# Side-chain swaps in a minibinder against a Gilvimarinus DUF3622 protein

The target is a DUF3622 domain-containing protein from Gilvimarinus, and the sequence used may be a single domain of it. Its site spans strands, loops and one face of a helix, and combines a hydrophobic patch with several basic side chains. All outcomes here are predicted from models of the target and binder together, so neither structures nor results are measured.

Target sequence: MATGKKFDYRVSESNGNWSAEITRRASARNTVTTKAQDGFASEAEAVQWAENELKTIIENVRARQDAKR

Starting binder, 81 residues: SEYEDDQRVLRSPEQYRRMSIPELRRDIRVVRRIVREARRAARANRGSAAGRRASRRATTYADILDNAQFELLMPELAAAQ

Predicted structure:
């Protein structure tokens, strides 16, 4: 069984156009892209966007869980 | 019944993403009940085949519940931007 982070990101490049995807593990066998963006001029910009989005999603998921208390 | 529940709410993340907020909240209520009942049945039948089936059902619907709750959260995040 492949186990990974609940949320993760990956970046890729095609002919100078950098893209980022935020992924979410929906079940043991199903990981889905929940958000994606392309058109970044560099790897660094794609990574920065992805890390910021990932942080925001994780913070909001945690905030919702804490609010249940 | 389990068959009727499965026909109603056995949905993928993509299906939940397309649902309206009221529909999504309704499905979340149903799936929460299914998880609770499956967990209860698993505890009541611990050590048997019926208990193992109930446990797998609880896991399946807990994943579905998590997917539905995430899709409810995502529109709120988009609206906040």
């Amino acid at each position: 069984m492949a186990t990974g982070k609940k949320f993760d990101y990956r970046v890729s490049e095609s002919n100078g156009n950098w893209s980022a995807e935020i992924t979410r593990r929906a079940s043991a066998r199903n990981t889905v892209t929940t958000k994606a963006q392309d058109g970044f001029a560099s790897e660094a910009e794609a990574v920065q966007w992805a890390e910021n989005e990932l942080k925001t999603i994780i913070e909001n998921v945690r905030a919702r869980q804490d609010a249940k208390r | 019944s389990e068959y009727e529940d499965d026909q109603r709410v056995l949905r993928s993340p993509e299906q939940y993403r397309r649902m309206s907020i009221p529909e999504l909240r309704r499905d979340i209520r149903v799936v929460r009940r299914i998880v609770r009942e499956a967990r209860r049945a698993a505890r009541a039948n611990r050590g048997s085949a019926a208990g193992r089936r109930a446990s797998r059902r609880a896991t399946t619907y807990a994943d579905i519940l998590d997917n539905a709750q995430f899709e409810l959260l995502m529109p709120e995040l988009a609206a906040a931007q």

The starting binder engages through helix 3. Its Asp63, Asp66 and Asn67 meet the target's strand and loop residues, Phe70 lies between the target's strands and helix, and Gln69, Leu73 and Leu77 follow that helix. A script chooses the swaps. Each mutant is made from, and compared with, the best design so far, called the reference.

## Helix 3 and the facing target surface

Mutant 1 combines E14R, D66N and Q69F. In the reference, Glu14 grazes target Val32, Asp66 forms salt bridges with target Lys6 and Arg24, and the backbones of Asp66 and Gln69 hydrogen-bond to target Arg24 and Arg64, respectively. The mutant is far inferior by the score and cannot be placed reliably on the target. Removing two acids and adding an arginine plausibly suits this basic site poorly, although no one swap can be blamed.

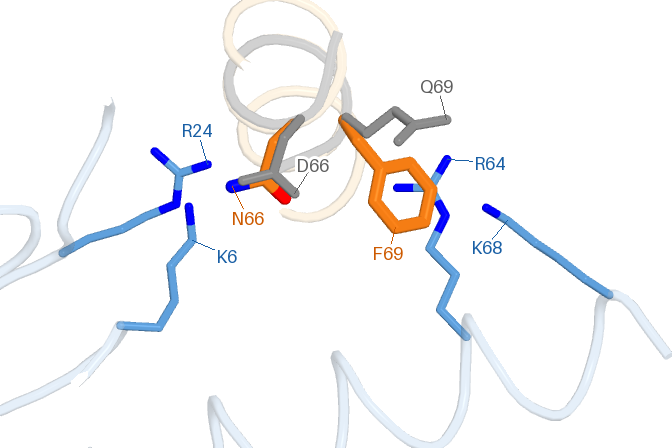
D66N and Q69F, overlaid on the reference pose near target Lys6, Arg24, Arg64 and Lys68, with old side chains gray, new ones orange and target residues blue. Dashes in these pictures mark polar contacts in a single prediction; the text counts only contacts that most of the models share.

Mutant 2 carries only M74Q, at a helix 3 methionine that makes no consistent contact with the target. By the score it is far inferior, and its docking is uncertain. A polar amide may be unwelcome so near the hydrophobic face of this particular reference, but the contacts do not explain the loss.

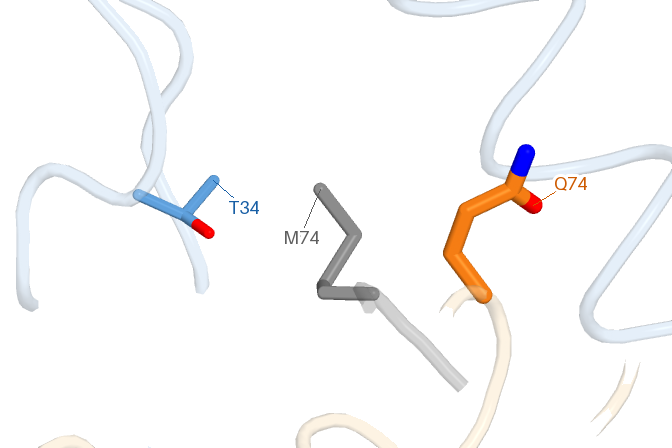
M74Q, overlaid on the reference pose beside target Thr34.

Mutant 3 alters helix 3 with D66L, L72R and L73K. Asp66 pairs with target Lys6 and Arg24, Leu72 brushes target Arg64, and Leu73 rests against target Asn60 and Val61. The result is again far inferior, with no dependable binding mode, so the starting design remains the reference. The swaps together remove a salt-bridging acid and bring positive charge toward a basic surface, either of which could account for the decline.

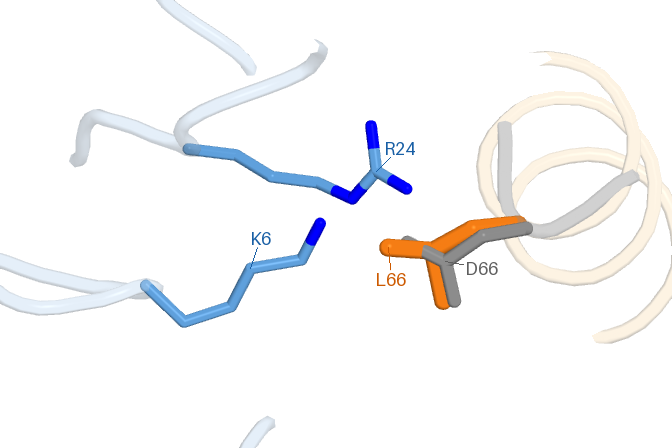
D66L, overlaid on the reference pose with target Lys6 and Arg24.

## Helices 1 and 2 and the interface margin

Mutant 4 introduces E2H and E14Q in helix 1 and V30S in helix 2. Of the old residues only Glu14 reaches the target, lightly, at Val32. This mutant is superior by the score and becomes the reference. None of the new side chains holds a lasting contact, so the gain has no direct explanation at the interface.

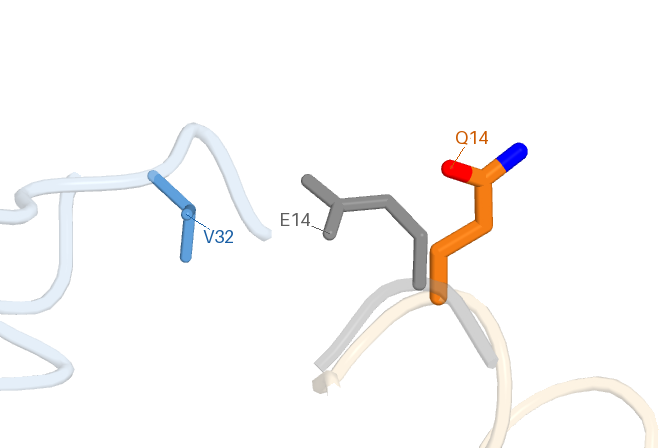
E14Q beside target Val32.

In mutant 5, Q15L replaces a helix 1 glutamine that does not engage the target. It proves inferior and is dropped. Leu15 also stays clear of the target, while binder Asn67 gains a hydrogen bond to the backbone of target Ala26. An added bond evidently does not guarantee a better design, and the cause of the decline is unclear.

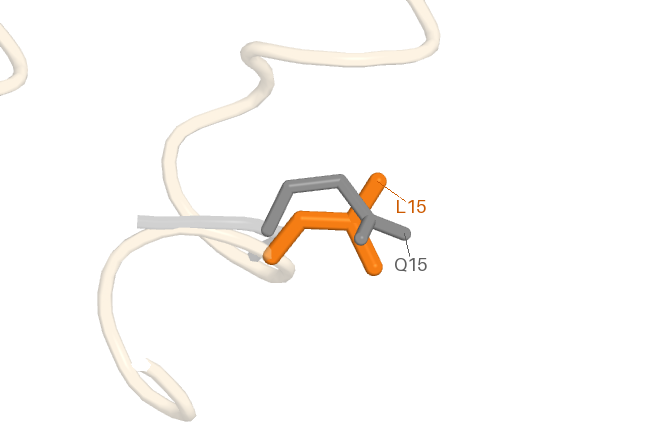
Q15L, with no target residue near enough to draw.

Mutant 6 places one swap in each helix: Y16H, E23Q and R57I. None of the original residues is in regular contact with the target. The score puts the mutant far below the reference, and no reliable complex emerges. An effect on the binder's own fold is possible, but cannot be assigned to a particular swap.

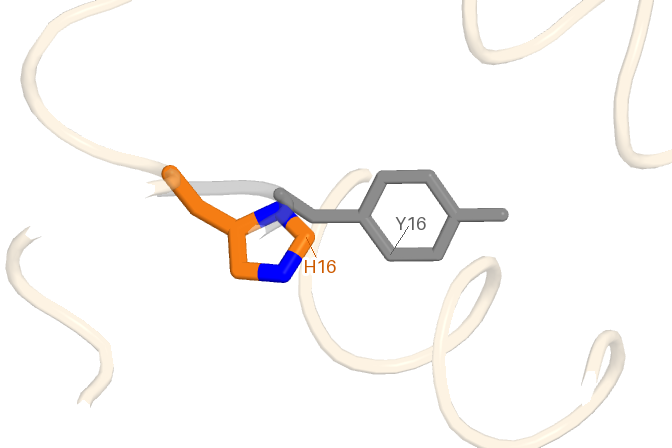
Y16H, with no target residue in drawing range.

Mutant 7 makes the single swap R32Q in helix 2, where the arginine just reaches target Lys68. It is inferior by the score and is not kept. Gln32 loses that marginal contact. Removing a positive charge near a lysine might be expected to help, so simple electrostatics does not explain the result.

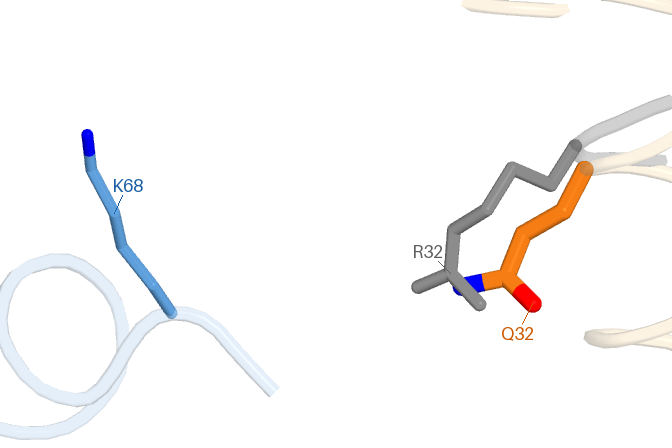
R32Q near target Lys68.

## The hydrophobic patch and neighboring strands

Mutant 8 combines N67L, F70V and L72E. Asn67 hydrogen-bonds to target Arg24 and lies against Ala26, while Leu72 now leans on target Arg64. Phe70 nestles among target Phe7, Arg24, Thr34, Ile57 and Val61. The combination is far inferior by the score, and its position on the target is unresolved. Valine is probably too short to span the patch, and leucine cannot reproduce the amide's hydrogen bond, though these effects are not separated here.

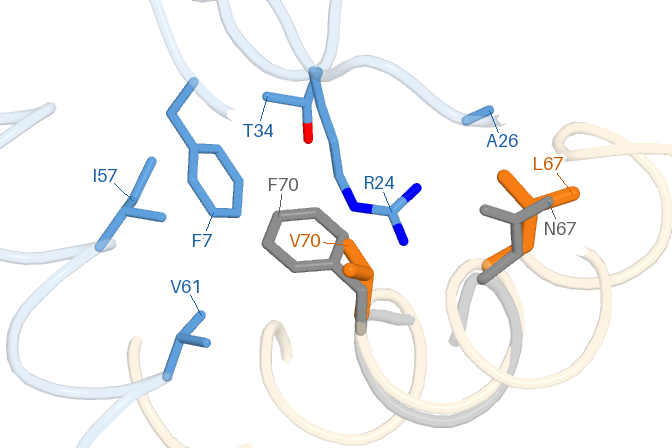
F70V and N67L, overlaid on the reference pose among target Phe7, Arg24, Ala26, Thr34, Ile57 and Val61.

Mutant 9 joins P13V in helix 1 with R32Q and R43A in helix 2. Pro13 skims target Ala26, Arg32 skims target Lys68, and Arg43 has no regular partner on the target. Superior by the score, this mutant carries all three swaps into the reference. Val13 still only grazes target Ala26, but helix 1 engages elsewhere: Asp6 hydrogen-bonds to target Asn30, Leu10 lies against that same residue, and Val9 covers target Ala26 as binder Asn67 loses its packing there. The wider footprint is a likely source of the gain. Since R32Q alone is inferior, its companions presumably offset or alter its effect.

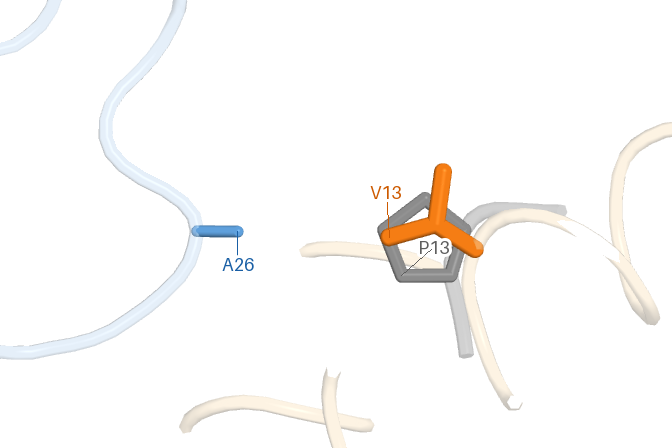
P13V beside target Ala26.

Mutant 10 contains L10Q, R17Q and F70L. Leu10 contacts target Asn30, Arg17 hydrogen-bonds to the backbone of target Thr33, and Phe70 fills the hydrophobic patch. The outcome is far inferior, and the model finds no convincing placement. Each swap alters an interacting side chain, so helices 1 and 3 may lose their footing together.

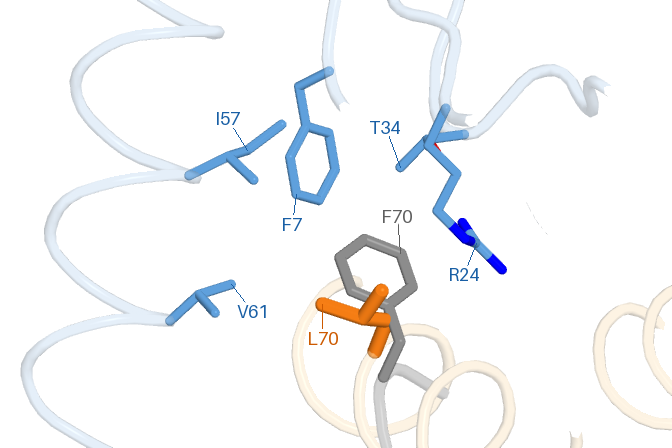
F70L among target Phe7, Arg24, Thr34, Ile57 and Val61.

## The flanks of helices 1 and 3

Mutant 11 changes consecutive helix 1 residues with Q14E, Q15L and Y16H, none of them at a position in steady contact. It is superior by the score and becomes the reference, restoring the original Glu14. The new residues remain off the target, but binder Asp6 now lies against target Arg29, and binder Asn67 both packs against target Ala26 and hydrogen-bonds to its backbone. An indirect adjustment of the helices is plausible. Q15L and Y16H each appear in an earlier inferior mutant, which suggests that their surroundings matter.

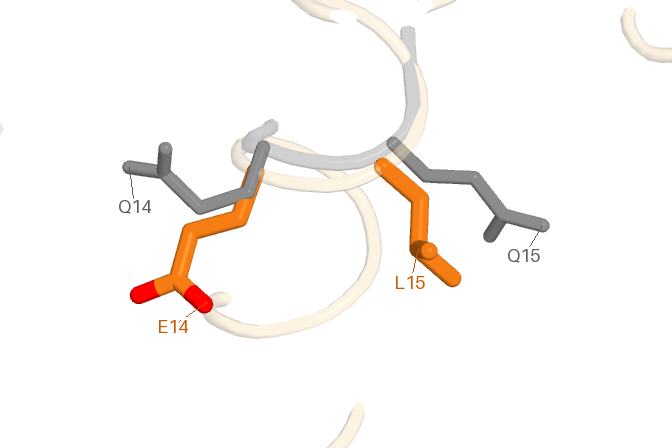
Q14E and Q15L, with no target residue close enough to show.

Mutant 12 brings together H2E, S55A and M74Q. His2 lies against target Arg29 and hydrogen-bonds to it, whereas Ser55 and Met74 have no persistent target contact. The score is essentially level, and the reference stands. Glu2 keeps the packing and forms a salt bridge with target Arg29, while Ala55 and Gln74 stay unengaged. At target Arg64, a hydrogen bond from the binder's Gln69 backbone returns and a salt bridge from binder Glu76 disappears. M74Q is tolerated here, so its earlier cost appears to depend on the rest of the sequence.

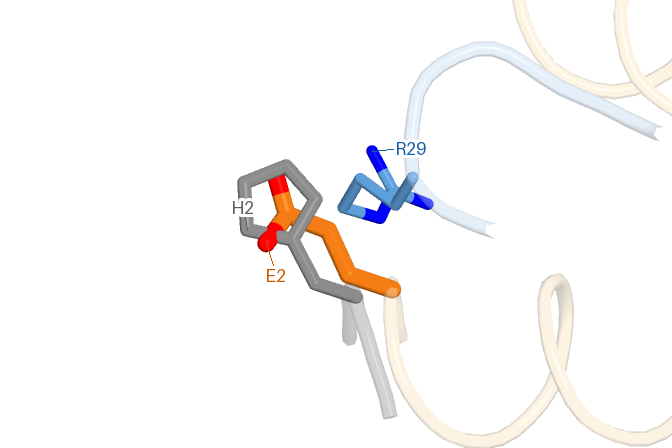
H2E beside target Arg29.

Mutant 13 has one swap, P75K, at a helix 3 proline with no stable target contact. By the score it is superior, and Lys75 is carried forward. The lysine does not engage the target either, but target Arg64 again exchanges the Glu76 salt bridge for the Gln69 backbone bond. That exchange also occurs in mutant 12 without benefit, so it is unlikely to be the whole explanation. Proline lacks the backbone NH needed for helical hydrogen bonding, and replacing it may make the end of helix 3 more regular.

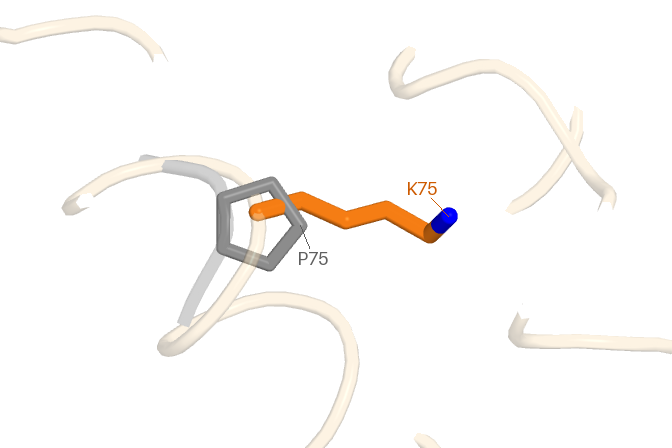
P75K, with no target residue near enough to appear.

## Around target Arg24 and Ala26

Mutant 14 isolates N67L. In the reference, Asn67 hydrogen-bonds to target Arg24 and to the backbone of target Ala26, against which it also packs. This swap alone is far inferior by the score. Leu67 touches both residues but bonds to neither. Binder Asp6 shifts from packing against target Arg29 to bonding with target Ser27, binder Asp63 leaves Ser27, and target Arg64 reverts from Gln69 to Glu76. Because leucine is similar to asparagine in shape, the loss most likely reflects the missing polar amide.

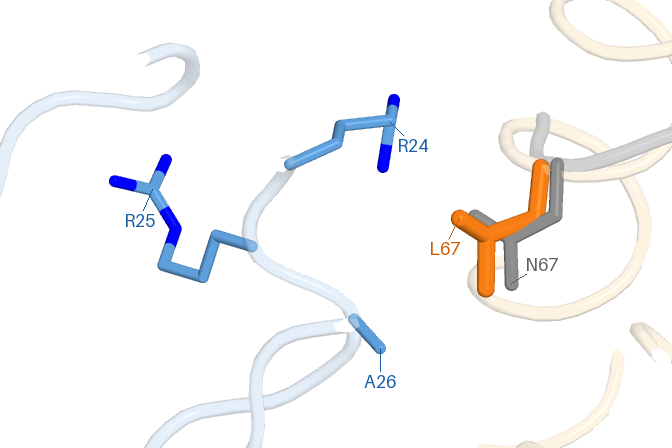
N67L with target Arg24, Arg25 and Ala26.

Mutant 15 combines D6N, Q69W and F70L. Asp6 has a salt bridge to target Arg29 and a hydrogen bond to target Asn30, the Gln69 backbone bonds to target Arg64, and Phe70 spans the patch. The mutant comes out far inferior. Asn6 bonds to target Ser27 instead, Trp69 only brushes target Arg64, and Leu70 retains target Phe7 and Arg24 but loses Thr34, Ile57 and Val61. Binder His2, Val9 and Asp63 also lose packing. New contacts from Met74 to target Thr34 and from Glu76 to target Arg64 apparently cannot make up for disruption along both helices.

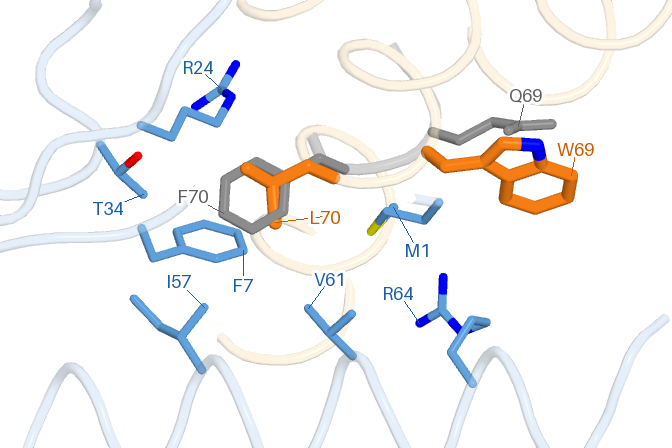
F70L and Q69W with target residues including Phe7, Arg24, Thr34, Ile57, Val61 and Arg64.

Mutant 16 carries V9K, D63N and F70M, replacing residues that rest on target Ala26, target Ser27 and the hydrophobic patch, respectively. It too is far inferior by the score, leaving mutant 13 as the reference. Lys9 scarcely reaches target Ser27, Asn63 bonds to the backbone of target Ala26, and Met70 keeps target Phe7, Arg24 and Val61 without Thr34 or Ile57. Binder His2 and Asp6 lose contacts around target Arg29 and Asn30, while Met74 gains target Thr34. Target Arg24 acquires a salt bridge from binder Glu71 but sits close to the like charge of binder Arg17. Incomplete coverage of the patch probably contributes, although position 70 is never changed alone.

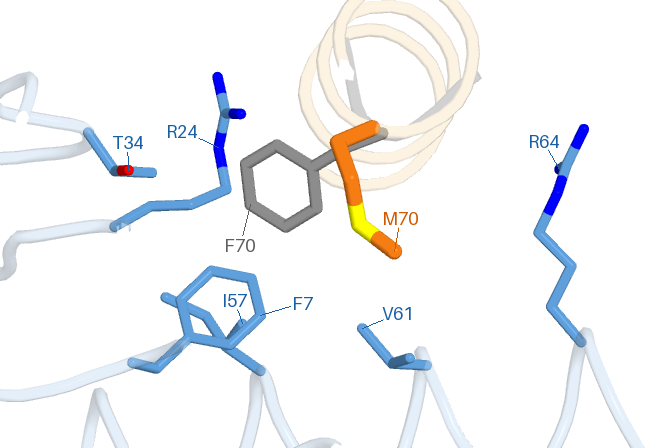
F70M among target Phe7, Arg24, Thr34, Ile57, Val61 and Arg64.

## Helix 1 and the arginines at the rim

Mutant 17 makes the swap H16M at a helix 1 position that stays off the target. The score is about unchanged, and His16 is retained. Methionine makes no lasting contact either, consistent with a position that accepts more than one kind of side chain.

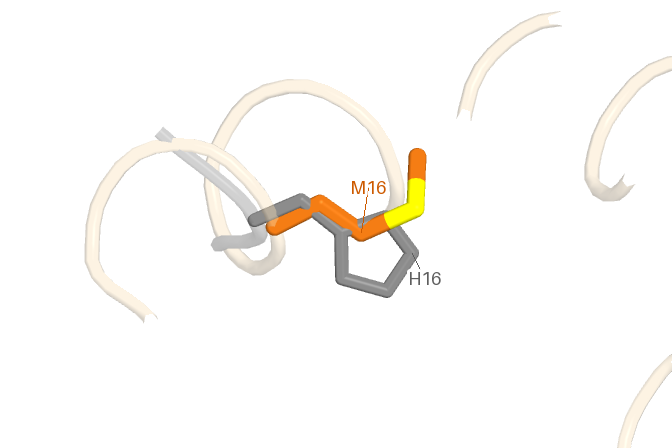
H16M, with no target residue within drawing distance.

In mutant 18, Q69Y replaces the glutamine whose backbone hydrogen-bonds to target Arg64. Mutant and reference are comparable by the score, so Gln69 stays. Tyr69 has no consistent target contact, which suggests that this bond is dispensable. It also hints that an aromatic residue here is not in itself the problem in mutants 1 and 15.

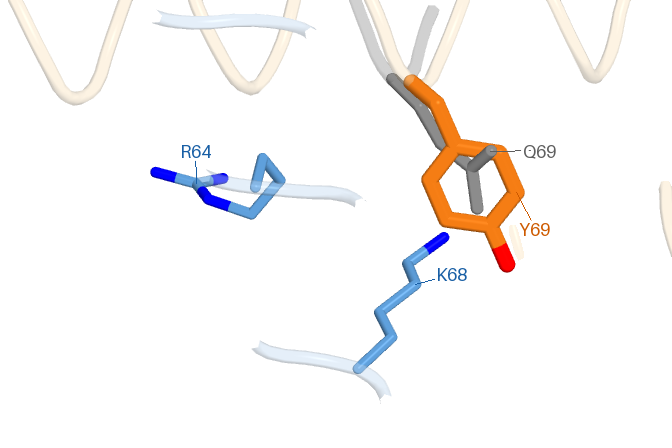
Q69Y near target Arg64 and Lys68.

Mutant 19 applies H2E alone, at the histidine that packs against and hydrogen-bonds to target Arg29. It is neither clearly superior nor inferior, and the reference is kept. As in mutant 12, Glu2 preserves the packing and forms a salt bridge, so one polar interaction seems to substitute for another.

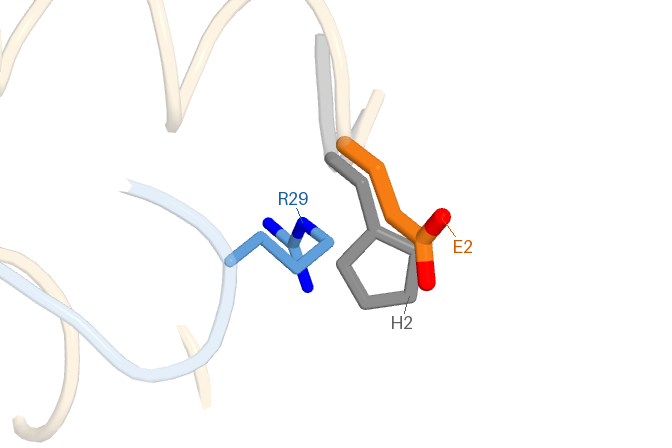
H2E next to target Arg29.

## The whole interface

Mutant 13 is the best design overall. It is far superior to the start by the score, and its interface is predicted with confidence. It carries E2H, P13V, Q15L, Y16H, V30S, R32Q, R43A and P75K.

Final binder sequence: SHYEDDQRVLRSVELHRRMSIPELRRDIRSVQRIVREARRAAAANRGSAAGRRASRRATTYADILDNAQFELLMKELAAAQ

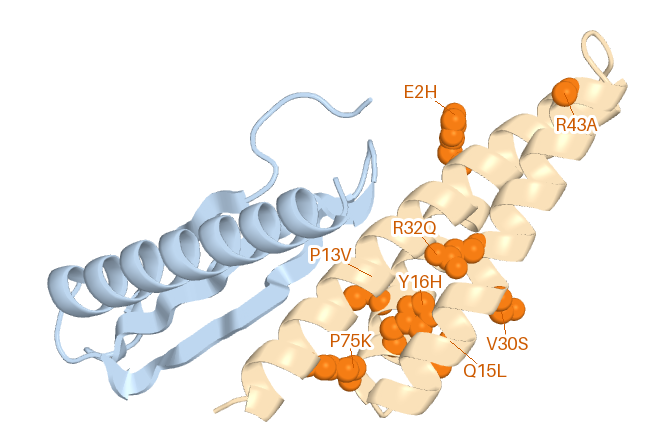
The final complex, with the target pale blue, the binder pale orange and side chains that differ from the start shown as orange spheres.

The predictions favor a binder whose helix 3 supplies a hydrophobic center with polar partners beside it. The clearest single-swap evidence supports a hydrogen-bonding amide, Asn67, facing target Arg24 and Ala26. Phe70 covers the patch more fully than leucine or methionine, and acidic Asp66 complements target Lys6 and Arg24. Every mutant that replaces either is far inferior, though always with other swaps present. Nonpolar Leu73, Met74 and Leu77 extend the packing along the target's helix, and Asp63 rests on target Ser27.

On helix 1, the favored design has acidic Asp6 at target Arg29 and Asn30, nonpolar Val9 and Leu10 at target Ala26 and Asn30, and Arg17 bonding to the backbone of target Thr33. Position 2 accepts histidine or glutamate, position 16 histidine or methionine, and position 69 on helix 3 glutamine or tyrosine.

The predictions argue against a nonpolar residue at 67 and, less directly, against smaller side chains at 70, removal of the acids at 6 and 66, or added positive charge facing the site. They favor preserving the central contacts while changing the residues around them, including the proline in helix 3, with each swap judged in the sequence that carries it.